Editing a Minibinder for a Rhodanese Domain-Containing Protein

The starting design is a 64-residue minibinder whose two helices, joined by a loop, lie against a rhodanese domain-containing protein from Bacillales.

Target sequence: MALTFTDLVTKARNSVPGVTSEEARKKINENPETFVIDVQDAKDVGACGLIPSSANISLGMLPIRADLQLPEELRDGRLSDRSRPVLVTCGAGGQAALGAYLLKEMGFTDVAYIDGGTAAWKQAGFEVEEV

Starting design: DEDEELLEKLSRRFRRFMFRVLRKLLPEMENEEAIEAFIDDMQEHFEEQFLEEMKEKKKKKKKQ

Computed backbone of the complex, before any changes:
Amino acid sequence: MALTFTDLVTKARNSVPGVTSEEARKKINENPETFVIDVQDAKDVGACGLIPSSANISLGMLPIRADLQLPEELRDGRLSDRSRPVLVTCGAGGQAALGAYLLKEMGFTDVAYIDGGTAAWKQAGFEVEEV
Amino acid sequence: DEDEELLEKLSRRFRRFMFRVLRKLLPEMENEEAIEAFIDDMQEHFEEQFLEEMKEKKKKKKKQ
Repeated sequence: MALTFTDLVTKARNSVPGVTSEEARKKINENPETFVIDVQDAKDVGACGLIPSSANISLGMLPIRADLQLPEELRDGRLSDRSRPVLVTCGAGGQAALGAYLLKEMGFTDVAYIDGGTAAWKQAGFEVEEV
Repeated sequence: DEDEELLEKLSRRFRRFMFRVLRKLLPEMENEEAIEAFIDDMQEHFEEQFLEEMKEKKKKKKKQ
């Protein structure tokens, strides 16, 4: 039986917590240290925009950007504190759950994905920044 | 050259990490060839993203 991206997303969703757009907004408002990551490829971010103050780090680059054993110029210093709360989003396709799973396996202790991605966030009436 | 050596090193690191975490995510998957094939695709996407970022950095420096 062939392995599909959908199979991986399903497994990831069972391995890390998901939150609604409303829950994500509450978490961000209550804890300004919350780091929001959009794991879409840069070329795709324009369709929904970015959640305010979030960073775009594509799923393929995420393991390198979060790798504490690599030189500082290759990684993202905002990912250095594994205790920092992280919310992961994407467009709507499930990549966020896999991204959250990868960060959990890298030692992040407070990681969740936004269910329905930035599309659901926007549909809930919350602000996005144009790219 | 240096950029190609760096990409090769990062790709090997990426592949080892992805294999380890996907095996853990899919503990009942006995067909490791299916996992490795998926990782081949993911590695290709990583390499494309890395090379594109290197090109954008070089373009920005030339505008200086």

The binder's first helix runs from target Leu70 and Leu74, past Pro63, to Tyr101 and Leu102. Its loop rests on target Leu3, Leu8 and Lys11, and its second helix returns across target Phe5 toward Met61 and Arg65. All structures and effects on binding described here are computed predictions, not laboratory measurements. Each mutant is made from the best design so far, the incumbent, and compared with it.

On this prediction, Phe50Ala would make binding far weaker. Phe50, in the binder's second helix, lies against target Met61, which alanine scarcely reaches. Aromatic rings pair well with methionine, and losing that cover probably explains the cost. The starting design remains the incumbent.

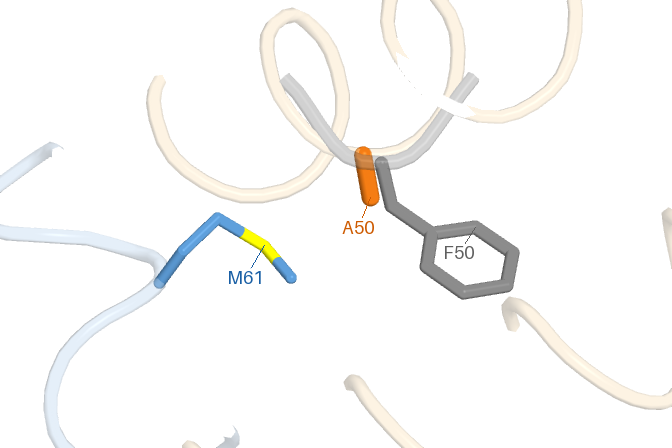
Phe50Ala beside target Met61, with the old side chain in gray, the new one in orange and the target in blue. Throughout, dashed lines are the polar contacts of just the one model drawn; the text follows the consensus of the predictions, so the two can differ.

The Leu25Ala mutant is predicted to lose much of its affinity. Leu25, at the end of the first helix, nestles against target Lys11 and Tyr101 and makes a backbone hydrogen bond to the latter. With alanine, the binder cannot be placed reliably on the target, suggesting that the larger side chain serves as an anchor. Leucine stays.

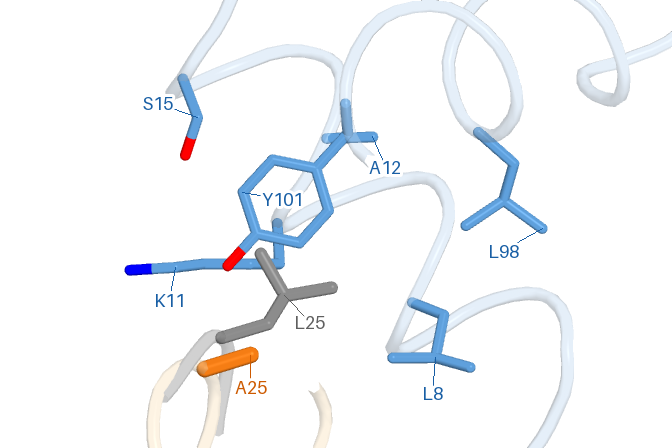
Leu25Ala among target Leu8, Lys11, Leu98 and Tyr101.

With Lys63Gln, the modelled binder holds the target about as tightly as the incumbent. Neither side chain, at the far end of the second helix, engages the target consistently, and the edit is not kept.

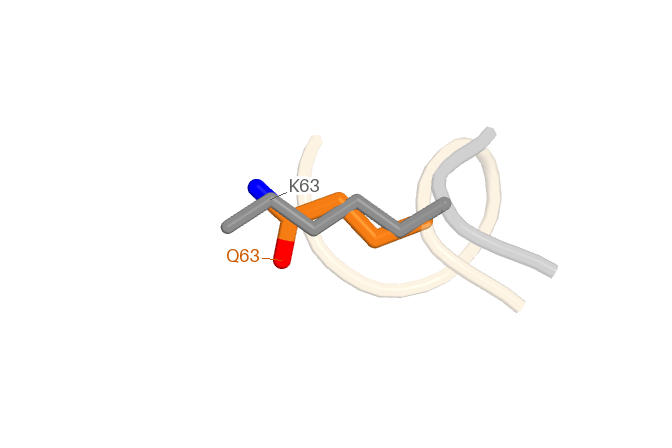
Lys63Gln, with no target residue near enough to draw.

The binder is altered by Phe38Ile, and its predicted grip tightens. In the second helix, Phe38 touches target Leu3, Phe5 and Leu8; isoleucine keeps both leucines and exchanges Phe5 for Thr4. A compact, branched side chain may fit this nonpolar corner better than a ring. This mutant becomes the incumbent.

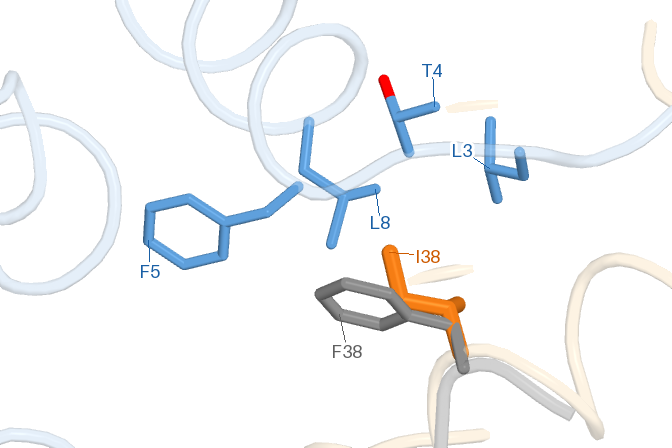
Phe38Ile with target Leu3, Thr4, Phe5 and Leu8.

His45Phe is expected to weaken the complex greatly. His45, midway along the second helix, touches and hydrogen-bonds to target Asp41, whereas phenylalanine finds no lasting partner. Farther away, binder Val21 and Leu25 lose their backbone hydrogen bonds to target Tyr101, although Val21 gains packing there. The likely trouble is that a polar contact is surrendered with nothing local to replace it. The edit is dropped.

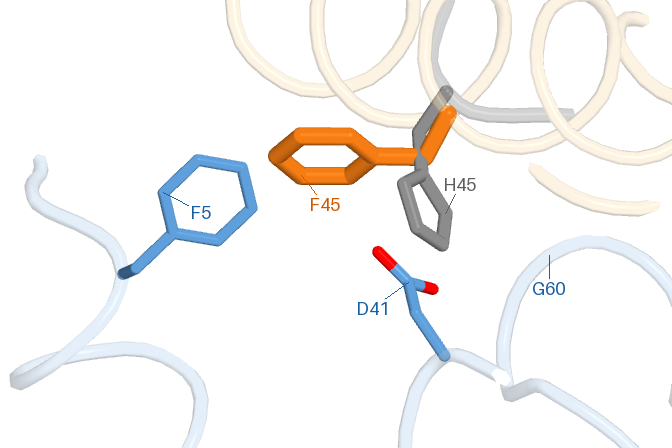
His45Phe with target Phe5, Asp41 and Gly60.

The Asp1Ser mutant is computed to be a stronger binder than the incumbent. Neither residue at the binder's amino terminus makes a stable contact with the target, so the contacts do not explain the gain. Ser1 is carried forward with Ile38.

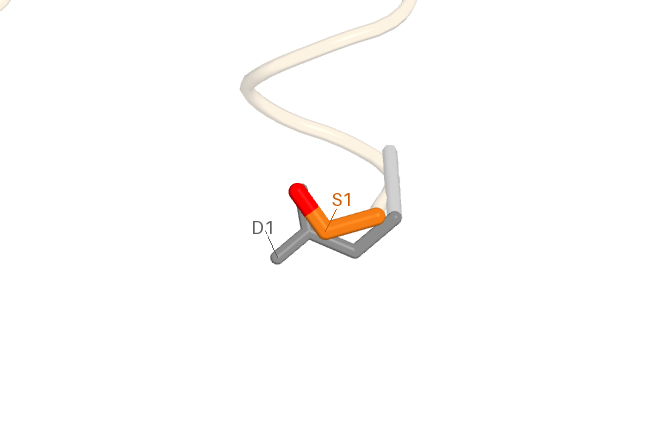
Asp1Ser, with no target residue in drawing range.

On this prediction, Leu22Val + His45Met + Glu48Arg + Gln49Asn would make binding stronger. In the first helix, Val22 preserves leucine's contact with target Leu8. In the second, Met45 gives up the hydrogen bond to target Asp41 but, unlike phenylalanine, settles onto target Leu59 and Gly60. Arg48 forms a salt bridge with that aspartate, where the like-charged glutamate had no regular partner.

Binder Gln49 rested against target Asp41, Ser58 and Met61. The shorter asparagine still touches the latter two, and hydrogen-bonds to target Asp41, Ser58 and the backbone of Gly60. Binder positions 48 and 49 thus seem to take over the histidine's polar role, though no single edit can be credited. All four enter the incumbent.

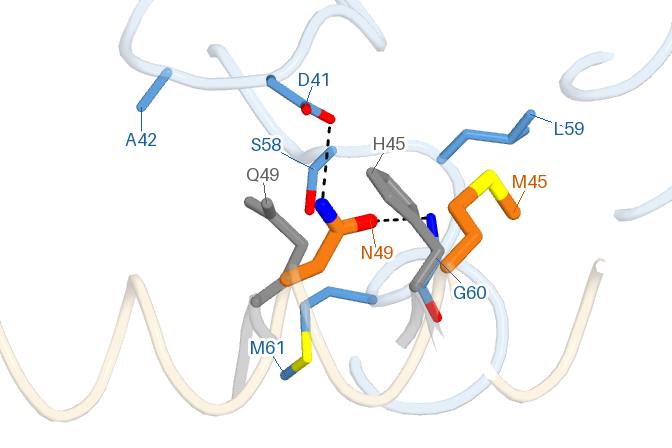
Gln49Asn and His45Met with target Asp41, Ser58, Leu59, Gly60 and Met61.

The Phe17Glu mutant loses predicted affinity. From the first helix, Phe17 spreads over target Pro63, Leu102, Glu105 and Met106, while glutamate holds none of them. A carboxylate is presumably ill suited to a largely nonpolar patch with an acidic edge. Binder Met18 picks up target Pro63, apparently without making up the loss, and the incumbent stands.

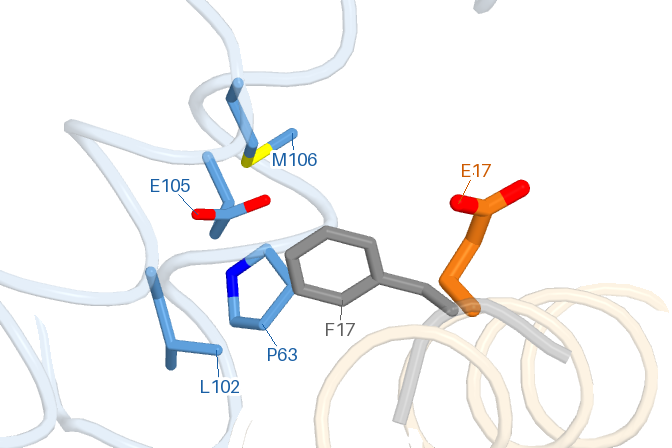
Phe17Glu with target Pro63, Leu102, Glu105 and Met106.

When Phe19Met is evaluated, the computed binding is about as tight as the incumbent's. This first-helix position has no persistent target contact with either side chain, and phenylalanine is retained.

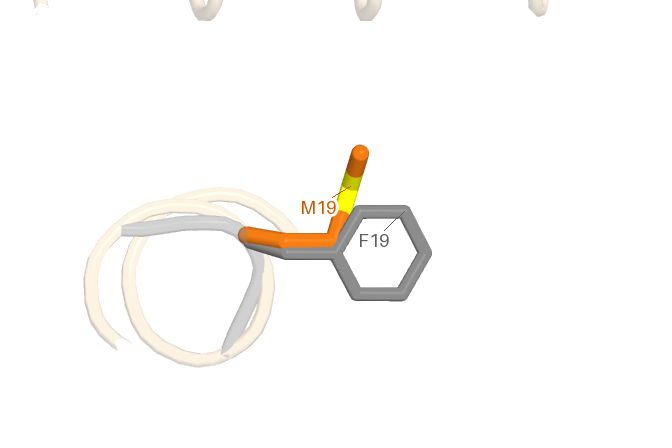
Phe19Met, with no target residue close enough to show.

The binder is altered by Met29Glu + Phe46Trp + Arg48Lys + Asn49Gln, and its modelled grip loosens sharply. In the loop, Glu29 loses methionine's contact with target Leu3. Trp46 meets target Gly60, Met61 and Ile64 as phenylalanine did, but Lys48 lacks the salt bridge to target Asp41, and Gln49 touches only target Met61, without asparagine's hydrogen bonds. Binder Met45 also leaves target Leu59 and Gly60. Disruption of this second-helix network plausibly drives the loss, but the blame cannot be divided among the edits. None is kept.

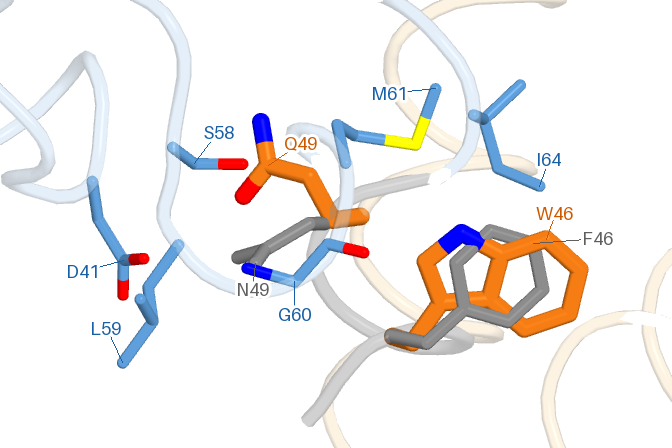
Asn49Gln and Phe46Trp with target Asp41, Ser58, Gly60, Met61 and Ile64.

Ala34Val is expected to leave the strength of the complex essentially unchanged. Ala34, early in the second helix, touches target Leu3, and valine does not do so consistently. That contact appears dispensable, but the edit brings no advantage and is set aside.

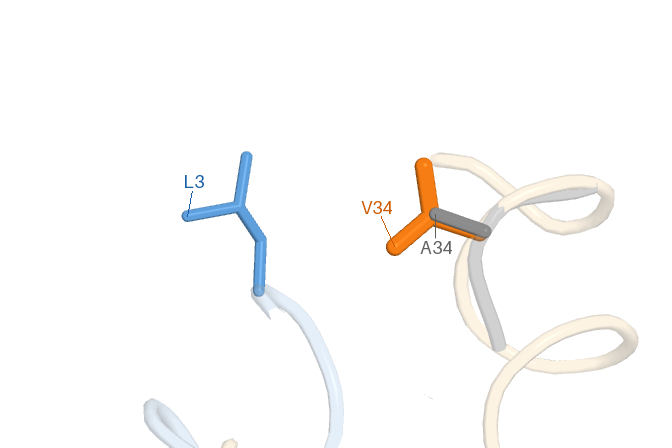
Ala34Val beside target Leu3.

The Ile38Met + Ile39Val + Met42Phe + Phe46Trp mutant is predicted to bind far more weakly than the incumbent. All four edits lie in the second helix. Met38 adds target Thr4 to its position's contacts, Phe42 adds target Leu8 to Phe5 and Leu98, and binder position 39 remains unengaged. Trp46, however, keeps only target Gly60, losing Met61 and Ile64. The larger rings may crowd the interface. Both mutants containing Trp46 fare badly, which makes it suspect, although neither isolates it. The incumbent is unchanged.

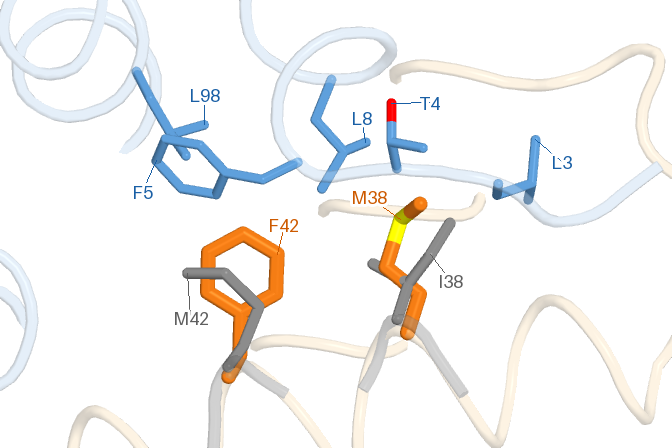
Ile38Met and Met42Phe with target Leu3, Thr4, Phe5, Leu8 and Leu98.

On this prediction, Phe17Trp + Leu25Val + Glu28Tyr + Asn49His would make binding much weaker. No dependable bound arrangement emerges, so the new contacts are unknown. Binder Glu28, in the loop, had no fixed partner, but the other edits disturb the ring over target Pro63, the leucine against target Tyr101 and the hydrogen bonds around target Ser58. Any of them could contribute, and all four are discarded.

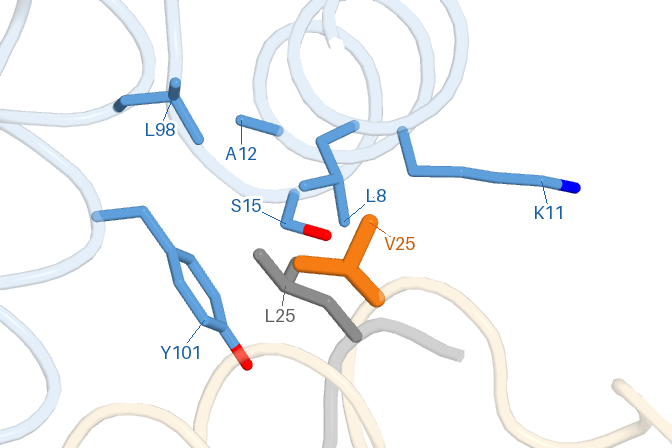
Leu25Val among target Leu8, Lys11, Leu98 and Tyr101.

The Lys57Ala mutant roughly keeps its computed affinity. Late in the second helix, neither lysine nor alanine maintains contact with the target. The edit is not adopted.

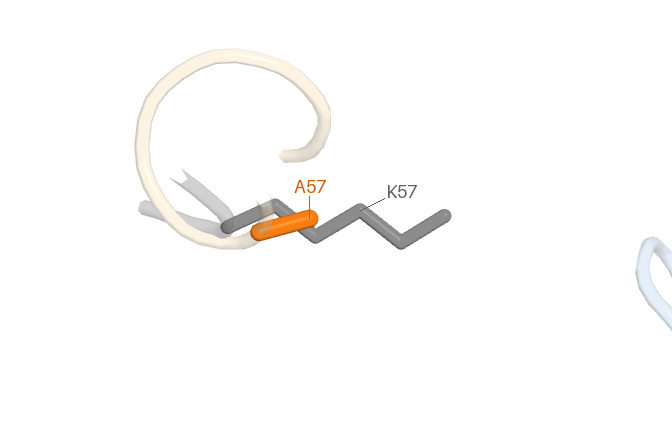
Lys57Ala, with no target residue near enough to appear.

With Met29Gln, the binder is predicted to hold about as tightly as the incumbent. Both residues reach from the loop to target Leu3, probably because glutamine offers similar length and flexibility. Methionine stays.

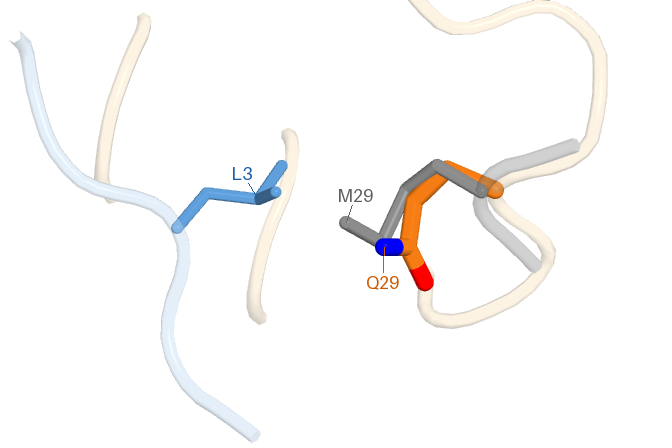
Met29Gln beside target Leu3.

The binder is altered by Glu53Asp, and its expected grip stays much as it was. In the second helix, the shorter acid preserves the salt bridge with target Arg65 but no longer leans on target Met61. Binder Met29 also loses target Leu3. Those packing contacts seem to matter little, and the incumbent keeps Glu53.

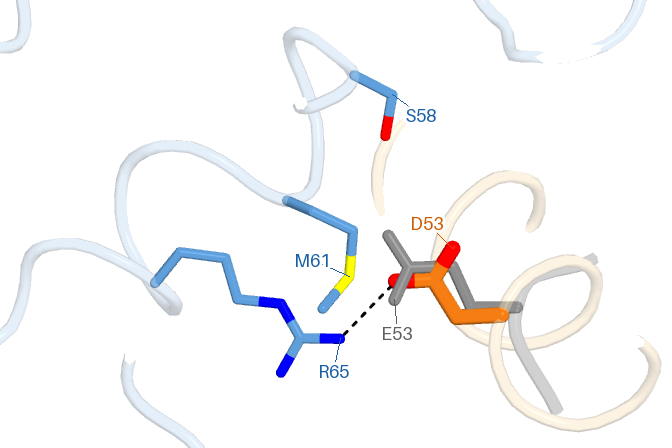
Glu53Asp with target Ser58, Met61 and Arg65.

Arg48Lys is expected to leave the complex about as stable as before. Lysine, like arginine, forms a salt bridge with target Asp41, so this edit alone does not account for the loss in the earlier mutant that contained it. Arginine is retained.

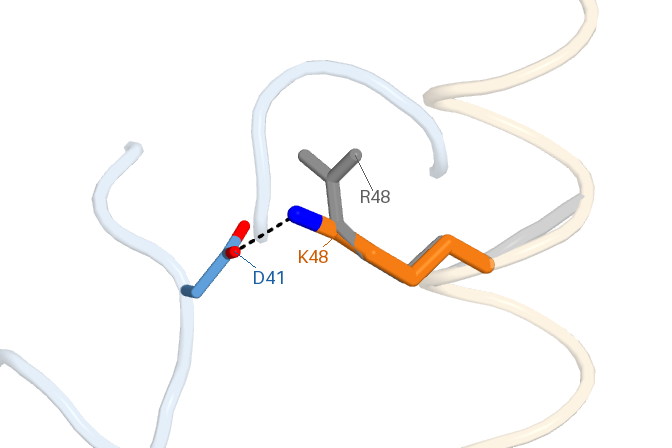
Arg48Lys beside target Asp41.

The best design overall carries Asp1Ser + Leu22Val + Phe38Ile + His45Met + Glu48Arg + Gln49Asn. It is predicted to bind far better than the starting design, and its interface is modelled with confidence.

Final design: SEDEELLEKLSRRFRRFMFRVVRKLLPEMENEEAIEAIIDDMQEMFERNFLEEMKEKKKKKKKQ

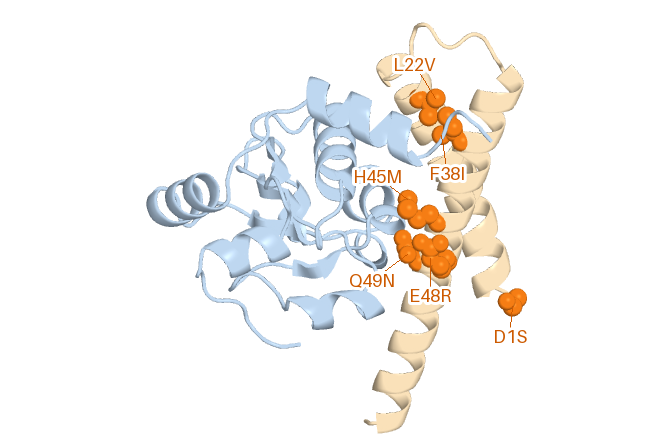
The whole final complex, with the target in pale blue, the binder in pale orange and side chains that differ from the start as orange spheres.

Against this target, the predictions favor a binder with substantial nonpolar anchors: Phe17 over target Pro63 and Leu102, Leu25 against target Lys11 and Tyr101, and Phe50 on target Met61. They prefer isoleucine to phenylalanine at binder position 38, beside target Leu3 and Leu8. Around target Asp41 and Ser58 through Gly60, they favor a combination of flexible Met45, a positive charge at position 48 and the short hydrogen-bonding amide of Asn49, with Phe46 alongside. They disfavor trimming binder Leu25 or Phe50 to alanine, placing glutamate at position 17 or phenylalanine at 45, and, less certainly, enlarging Phe46 to tryptophan.